# Reading a nanobody interface on Cas2

Our starting design is a 119-residue nanobody, and in the model it meets its target, the CRISPR-associated endoribonuclease Cas2 from Campylobacter, with all three CDR loops. Every structure and binding outcome here comes from computational prediction, not from measurement.

Target: MRYLICYDIENSKNRTKLFERLKDFGLLAVQKSVFYGELSRADKLAIKELLSKYCAKSDKAIIASVNLDFNDTLGYTKECFESKIYEII

Starting design: EVQLQESGGGLVQAGGSLRLSCAASGRTSSIRLVGWFRQAPGKEREFVAEIIWTASITYYADSVKGRFTISRDNAKNTVYLQMNSLKPEDTAVYYCAAKEKGKQRYAYWGQGTQVTVSS

Numbering runs sequentially along each chain, without an antibody scheme. The binder's CDR2 lies against the target helix spanning R41 to L50. Binder R32 in CDR1 and K99 in CDR3 both form salt bridges with target D43, and more of CDR3 reaches target D24, G26 and E38. Each round mutates the best binder so far, the incumbent.

## Round 1: E50R

Binder E50, in CDR2, hydrogen-bonds to target S40 and the backbone of R41 and A42. The E50R variant is predicted to lose much of its affinity, and the model cannot place it reliably. An acid probably suits the exposed backbone NH groups at the start of this helix, where arginine cannot accept hydrogen bonds. We keep the starting design.

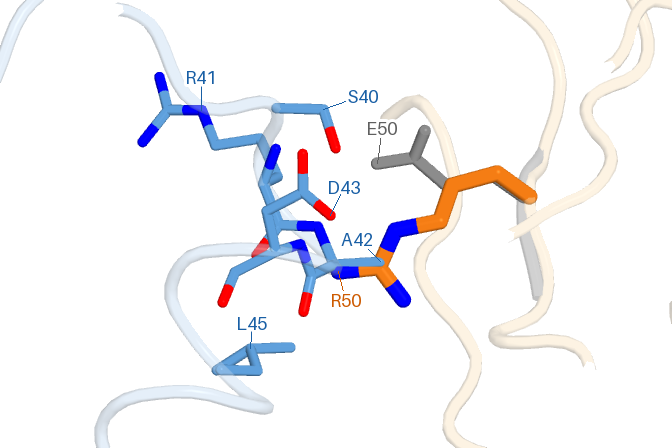
E50R laid onto the earlier pose near target S40, R41 and A42, with the old side chain gray, the new one orange and target residues blue. Here and below, any dashes link polar atoms that lie close in one sampled model; the text goes by what most predictions agree on, which may be fewer bonds.

## Round 2: Y59Q/R105T

Y59 in CDR2 rests against target R41 and A42, while R105 in CDR3 only grazes target I89. In this binder, Y59Q/R105T reduces predicted binding, and no dependable pose emerges. Losing the broad aromatic face may be the cost, but we cannot separate the mutations. Both are dropped.

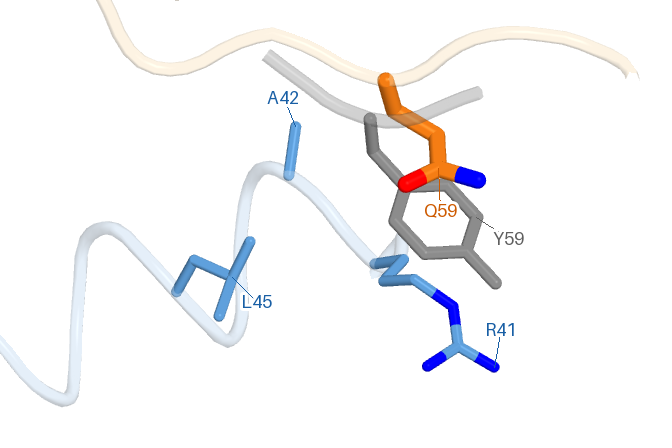
Y59Q beside target R41, A42 and L45.

## Round 3: K103F

K103, in CDR3, just brushes target D24, F25 and G26. Here K103F raises predicted binding and becomes the incumbent. The phenylalanine brushes those same residues, so the contacts don't explain the gain.

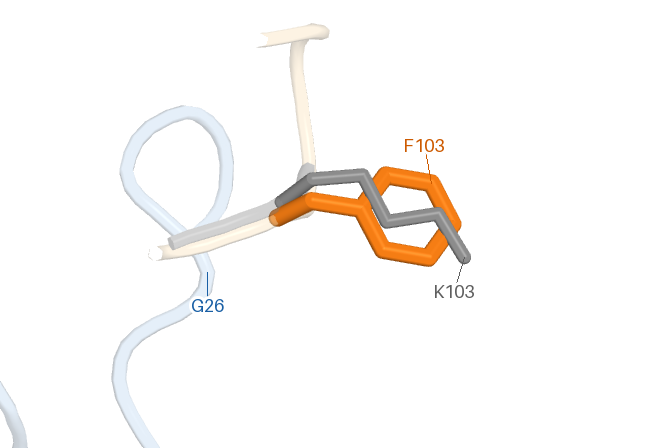
K103F beside target G26.

## Round 4: T54D/A55M

Let's talk about T54D/A55M, at two CDR2 positions with no lasting target contact. The pair is predicted to help binding, and we carry both forward. D54 forms a salt bridge with target R21, and M55 settles against target A46, E49 and L50. Either the charge pairing or the added nonpolar contact could be responsible.

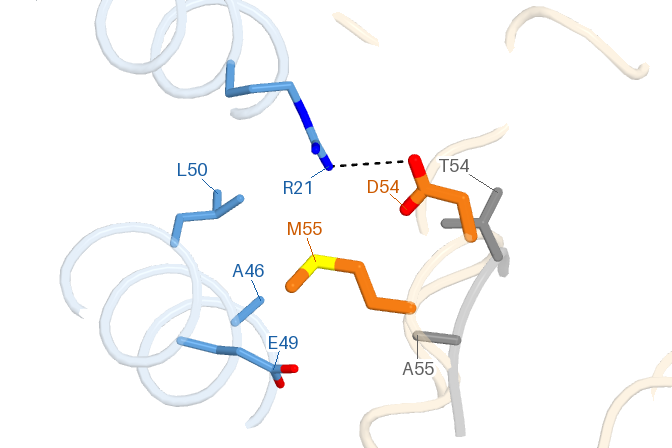
T54D and A55M with target R21, A46, E49 and L50.

## Round 5: M55A/A107G

M55 covers that helical patch, and A107 in CDR3 leans on target Y86. The M55A/A107G variant roughly keeps its predicted affinity, so the incumbent stays. Position 55 loses its contacts, G107 hardly reaches Y86, and the D54 salt bridge disappears. New contacts, binder I57 with target A42 and binder F103 with target Y86, may compensate.

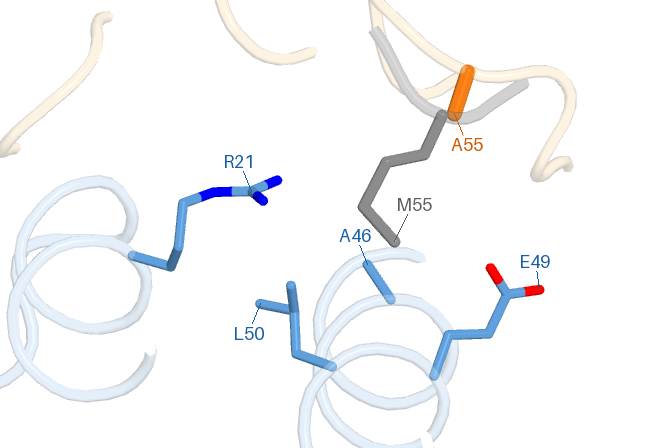
M55A with target R21, A46, E49 and L50.

## Round 6: F103Y

In the incumbent, F103 lies against target K84. In this binder, F103Y does not appreciably alter predicted binding. Tyrosine touches target Y86 as well as K84, but its hydroxyl seems to add little to what the ring provides. We keep phenylalanine.

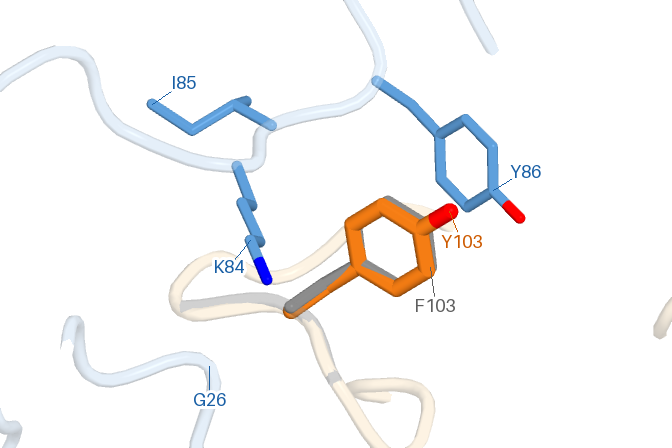
F103Y among target G26, K84, I85 and Y86.

## Round 7: M55K/G102R

M55 sits on the target helix, and G102 in CDR3 shares a backbone hydrogen bond with target D24. Here M55K/G102R sharply lowers predicted binding and is dropped. That bond survives, but the pose shifts and the D54 salt bridge is lost. K55 lands near target R21 and R102 near target K23, so repulsion between positive charges is a likely cause.

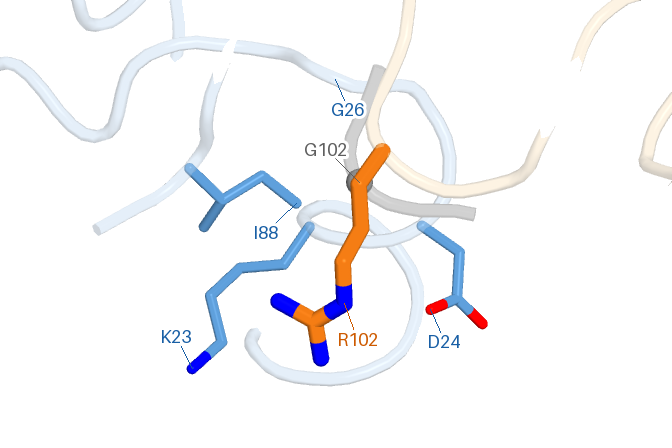
G102R near target K23, D24 and G26.

## Round 8: I57V/R105S

Let's talk about I57V/R105S. I57 in CDR2 contacts target L45, A46 and E49, and R105 now forms a salt bridge with target E38. The pair leaves predicted binding about the same, and the incumbent stands. V57 contacts target A42, L45 and A46, S105 meets target I85, and binder Y59 gains a hydrogen bond to target R41. The salt bridge looks replaceable, at least in this combination.

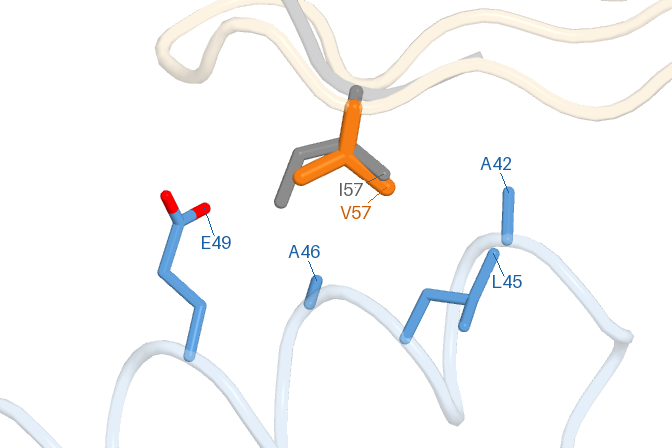
I57V against target A42, L45, A46 and E49.

## Round 9: I57G/T58K

I57 lies along the helix, while its neighbor T58 only skims target L45. The I57G/T58K variant is predicted to lose a great deal of affinity and is discarded. Both new residues make only faint contact with target A42 and L45, and CDR3 loses its contact with target G37 and its salt bridge to E38. Glycine probably strips away nonpolar cover that valine still supplied, though the lysine may contribute.

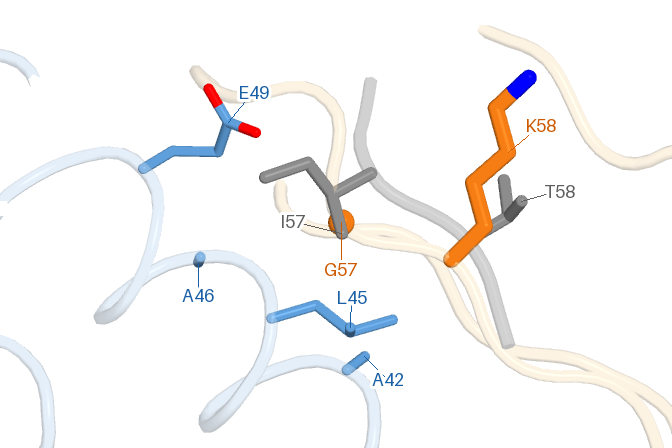
I57G and T58K near target A42, L45, A46 and E49.

## Round 10: I57L/G102V

Again we have I57 on the helix and G102 bonded to the backbone of target D24. In this binder, I57L/G102V greatly reduces predicted binding, leaving no trustworthy pose, and we drop it. Leucine looks the milder change, so the loop may need glycine's flexibility at 102. That would fit round 7 too, but neither round isolates the position.

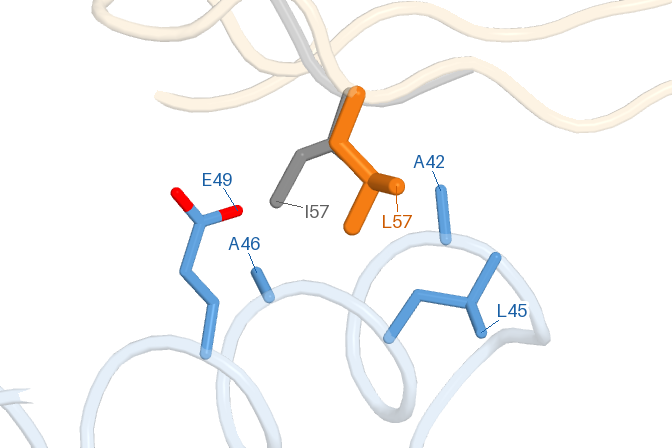
I57L laid onto the earlier pose, near target A42, L45, A46 and E49.

## Round 11: D54Y/A107G

D54 pairs with target R21, and A107 touches target Y86. Here D54Y/A107G raises predicted binding and becomes the incumbent. Y54 finds no lasting contact and G107 only grazes Y86. However, binder E100 now rests against Y86 and makes a backbone hydrogen bond to it, while F103 gains target I85. Glycine may let CDR3 settle closer, although A107G brought no net gain alongside M55A, so the credit stays with the pair.

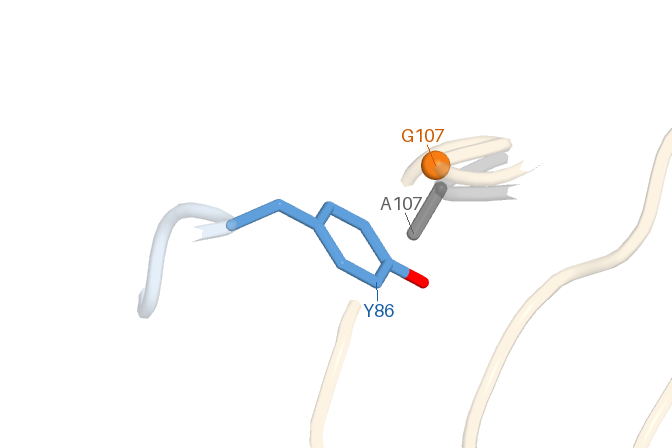
A107G beside target Y86.

## Round 12: F103R/Y108I

Let's talk about F103R/Y108I. F103 now spans target K84, I85 and Y86, and Y108 in CDR3 also meets Y86. The pair is predicted to hurt binding, so we leave it behind. R103 moves to target E87 and I88, I108 loses touch, and binder E100 lets go of Y86. The two rings probably help hold this terminal stretch of the target.

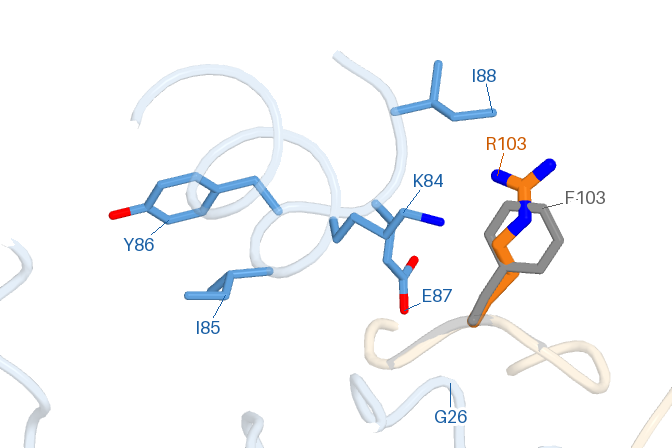
F103R along target K84 to I88.

## Round 13: K99R/Y108H

K99 pairs with target D43, and Y108 lies against target Y86. The K99R/Y108H variant suffers a large loss of predicted affinity and is dropped. R99 keeps the salt bridge, but H108 and binder E100 both lose Y86, and binder R32 loses its hydrogen bond to target F25. Conserving charge or a ring is apparently not enough where shape matters.

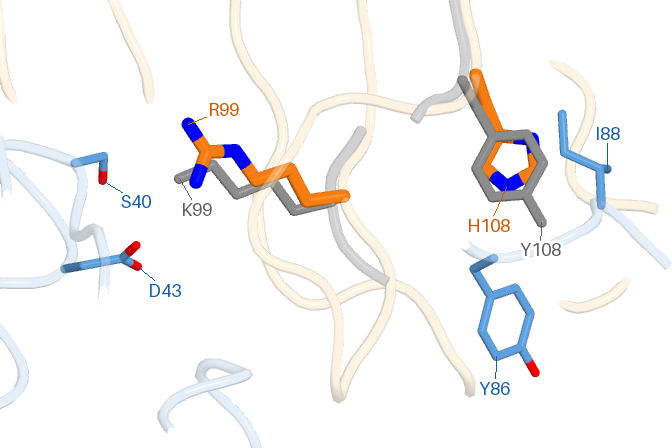
K99R and Y108H with target S40, D43, Y86 and I88.

## Round 14: Y59F

Y59 still rests on target R41 and A42. In this binder, Y59F reduces predicted binding, so tyrosine stays. Phenylalanine keeps both contacts, yet binder E100 loses target Y86 and F103 loses target I85. The hydroxyl seems to matter, though the local contacts don't show why.

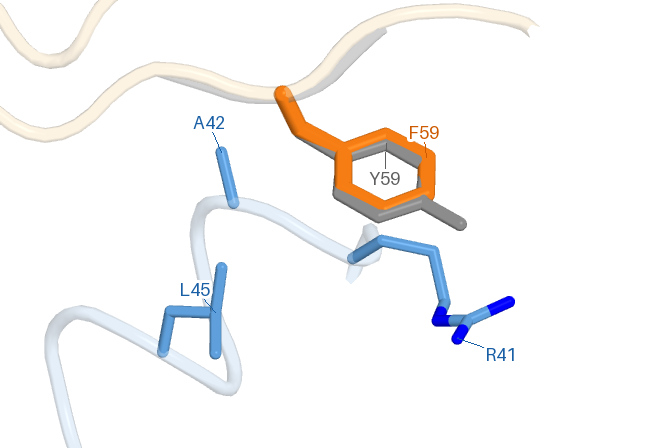
Y59F beside target R41, A42 and L45.

## Round 15: M55E/F103W

M55 touches target A46, E49 and L50, and F103 covers target K84 through Y86. Here M55E/F103W steeply lowers predicted binding, with no reliable pose, and is set aside. Glutamate could be repelled by target E49, or tryptophan could be too bulky for its site.

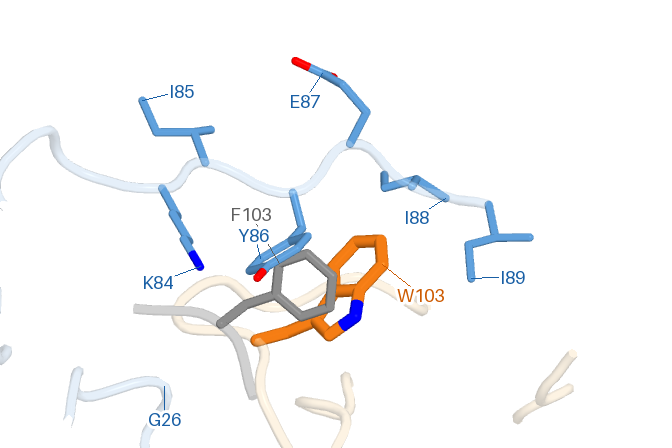
F103W near target G26 and K84 to I89.

## Round 16: R32H/I52V

Let's talk about R32H/I52V. R32 bonds to the backbone of target D24 and F25 and pairs with D43, while I52 in CDR2 contacts target A42 and A46. The change is predicted to hurt binding, and the incumbent remains. V52 keeps its contacts. H32 touches F25 and hydrogen-bonds to D43, but the backbone bonds and salt bridge go, as does binder E100's hold on target Y86. Histidine probably lacks the reach and charge needed here.

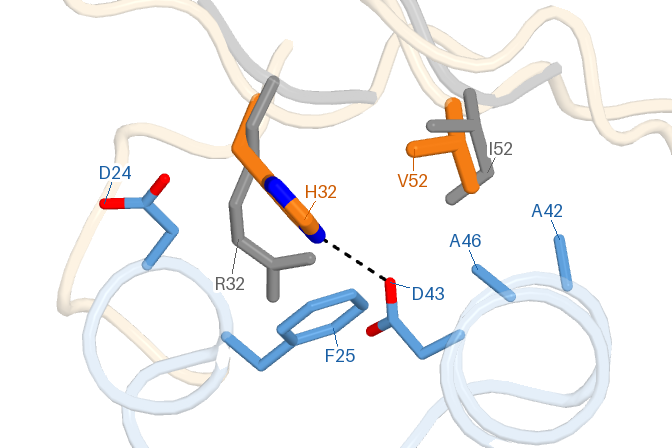
R32H and I52V with target D24, F25, A42, D43 and A46.

## Round 17: I52G/E100A

I52 covers target A42 and A46, and E100 holds target Y86. The I52G/E100A variant loses predicted affinity and is not kept. G52 has no lasting contact, A100 merely brushes target D24 and E87, and binder R105 and Y108 also release Y86. New contacts with target R41 and I85 apparently fail to make up for this.

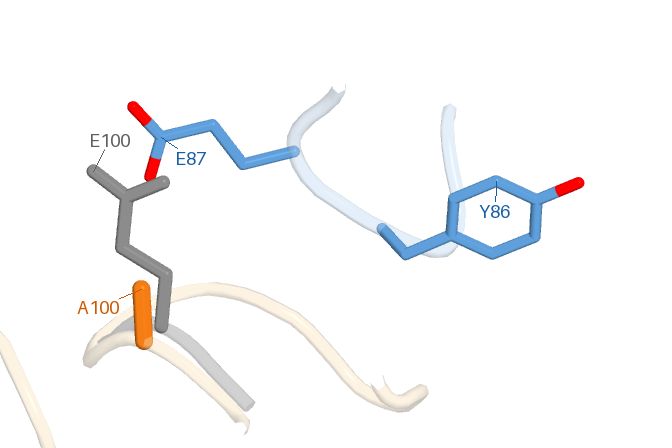
E100A near target Y86 and E87.

## Round 18: G107R/Y108R

G107 grazes target Y86, and Y108 rests against it. In this binder, G107R/Y108R reduces predicted binding, so we drop it. R107 only skims target Y86 and E87, and R108 makes no lasting contact. Binder K99 gains a hydrogen bond to target S40, but E100 loses Y86 and F103 loses target I85. Long charged side chains seem a poor fit around Y86.

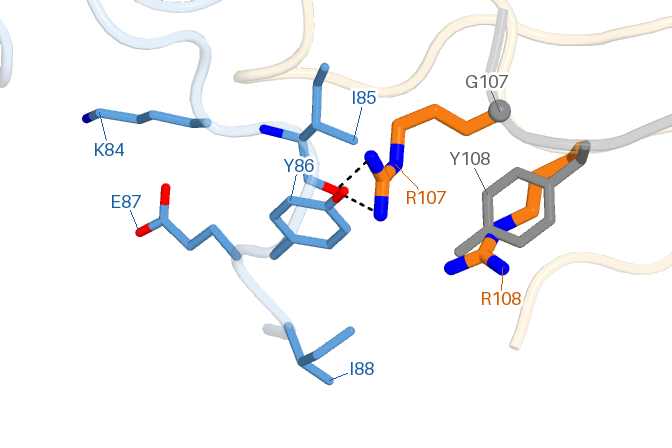
G107R and Y108R along target K84 to I88.

## Round 19: E50M/I52L

E50 hydrogen-bonds to target S40 and the backbone of A42, while I52 covers target A42 and A46. Here E50M/I52L drastically lowers predicted binding and is dropped. The pose shifts, with M50 against target F25, A42, D43 and A46, and L52 against F25. Binder R32 loses its backbone hydrogen bonds to the target. As in round 1, removing the acid probably removes an anchor, though leucine may share the blame.

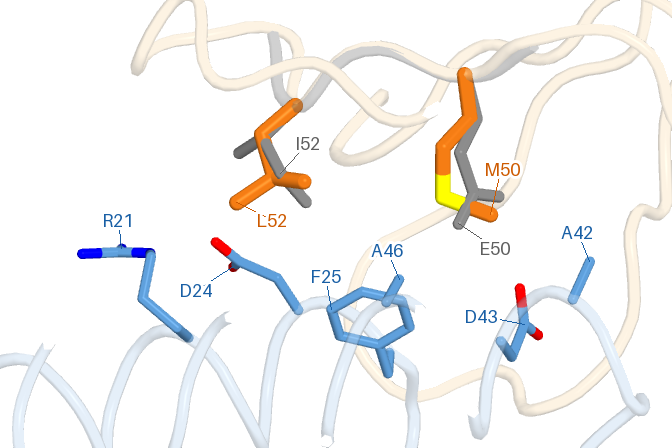
E50M and I52L, with the old binder laid onto the new pose, near target R21, D24, F25, A42, D43 and A46.

## What this target wants

The best design comes from round 11 and carries T54Y/A55M/K103F/A107G relative to the start. Its predicted binding is far better, with moderate confidence in the modelled interface.

Final design: EVQLQESGGGLVQAGGSLRLSCAASGRTSSIRLVGWFRQAPGKEREFVAEIIWYMSITYYADSVKGRFTISRDNAKNTVYLQMNSLKPEDTAVYYCAAKEKGFQRYGYWGQGTQVTVSS

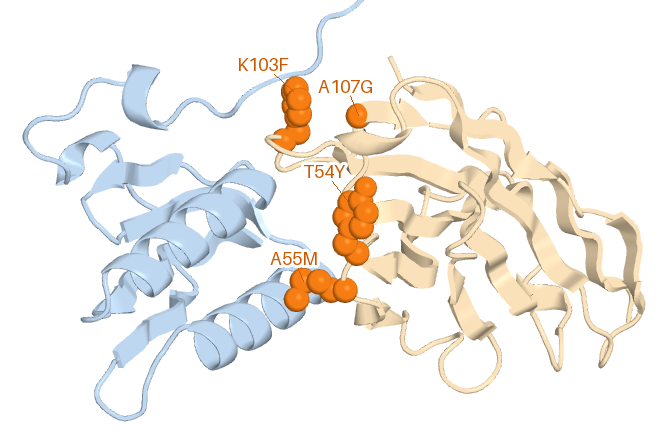
The whole final complex, target pale blue and binder pale orange, with side chains that differ from the start as orange spheres.

The predictions favor a polar anchor: an acid at binder position 50 facing target S40 and A42, with R32 and K99 paired to target D43. Along the target helix, they favor nonpolar side chains, with isoleucine at 52, methionine at 55 and isoleucine or possibly valine at 57, beside a tyrosine at 59. Y54 belongs to the best design but has no clear contact role.

In CDR3, they favor G102 against target D24, with Q104 retained against target G26 and E38. Target K84 to Y86 appears to want a phenylalanine or tyrosine at binder 103, supported by E100, Y108 and a small residue at 107.

Since most mutations came in pairs, the warnings are largely inferences. The predictions argue against replacing E50 or Y59, putting a charge at 55, enlarging G102, cutting 52 or 57 down to glycine, and disturbing the cluster around target Y86.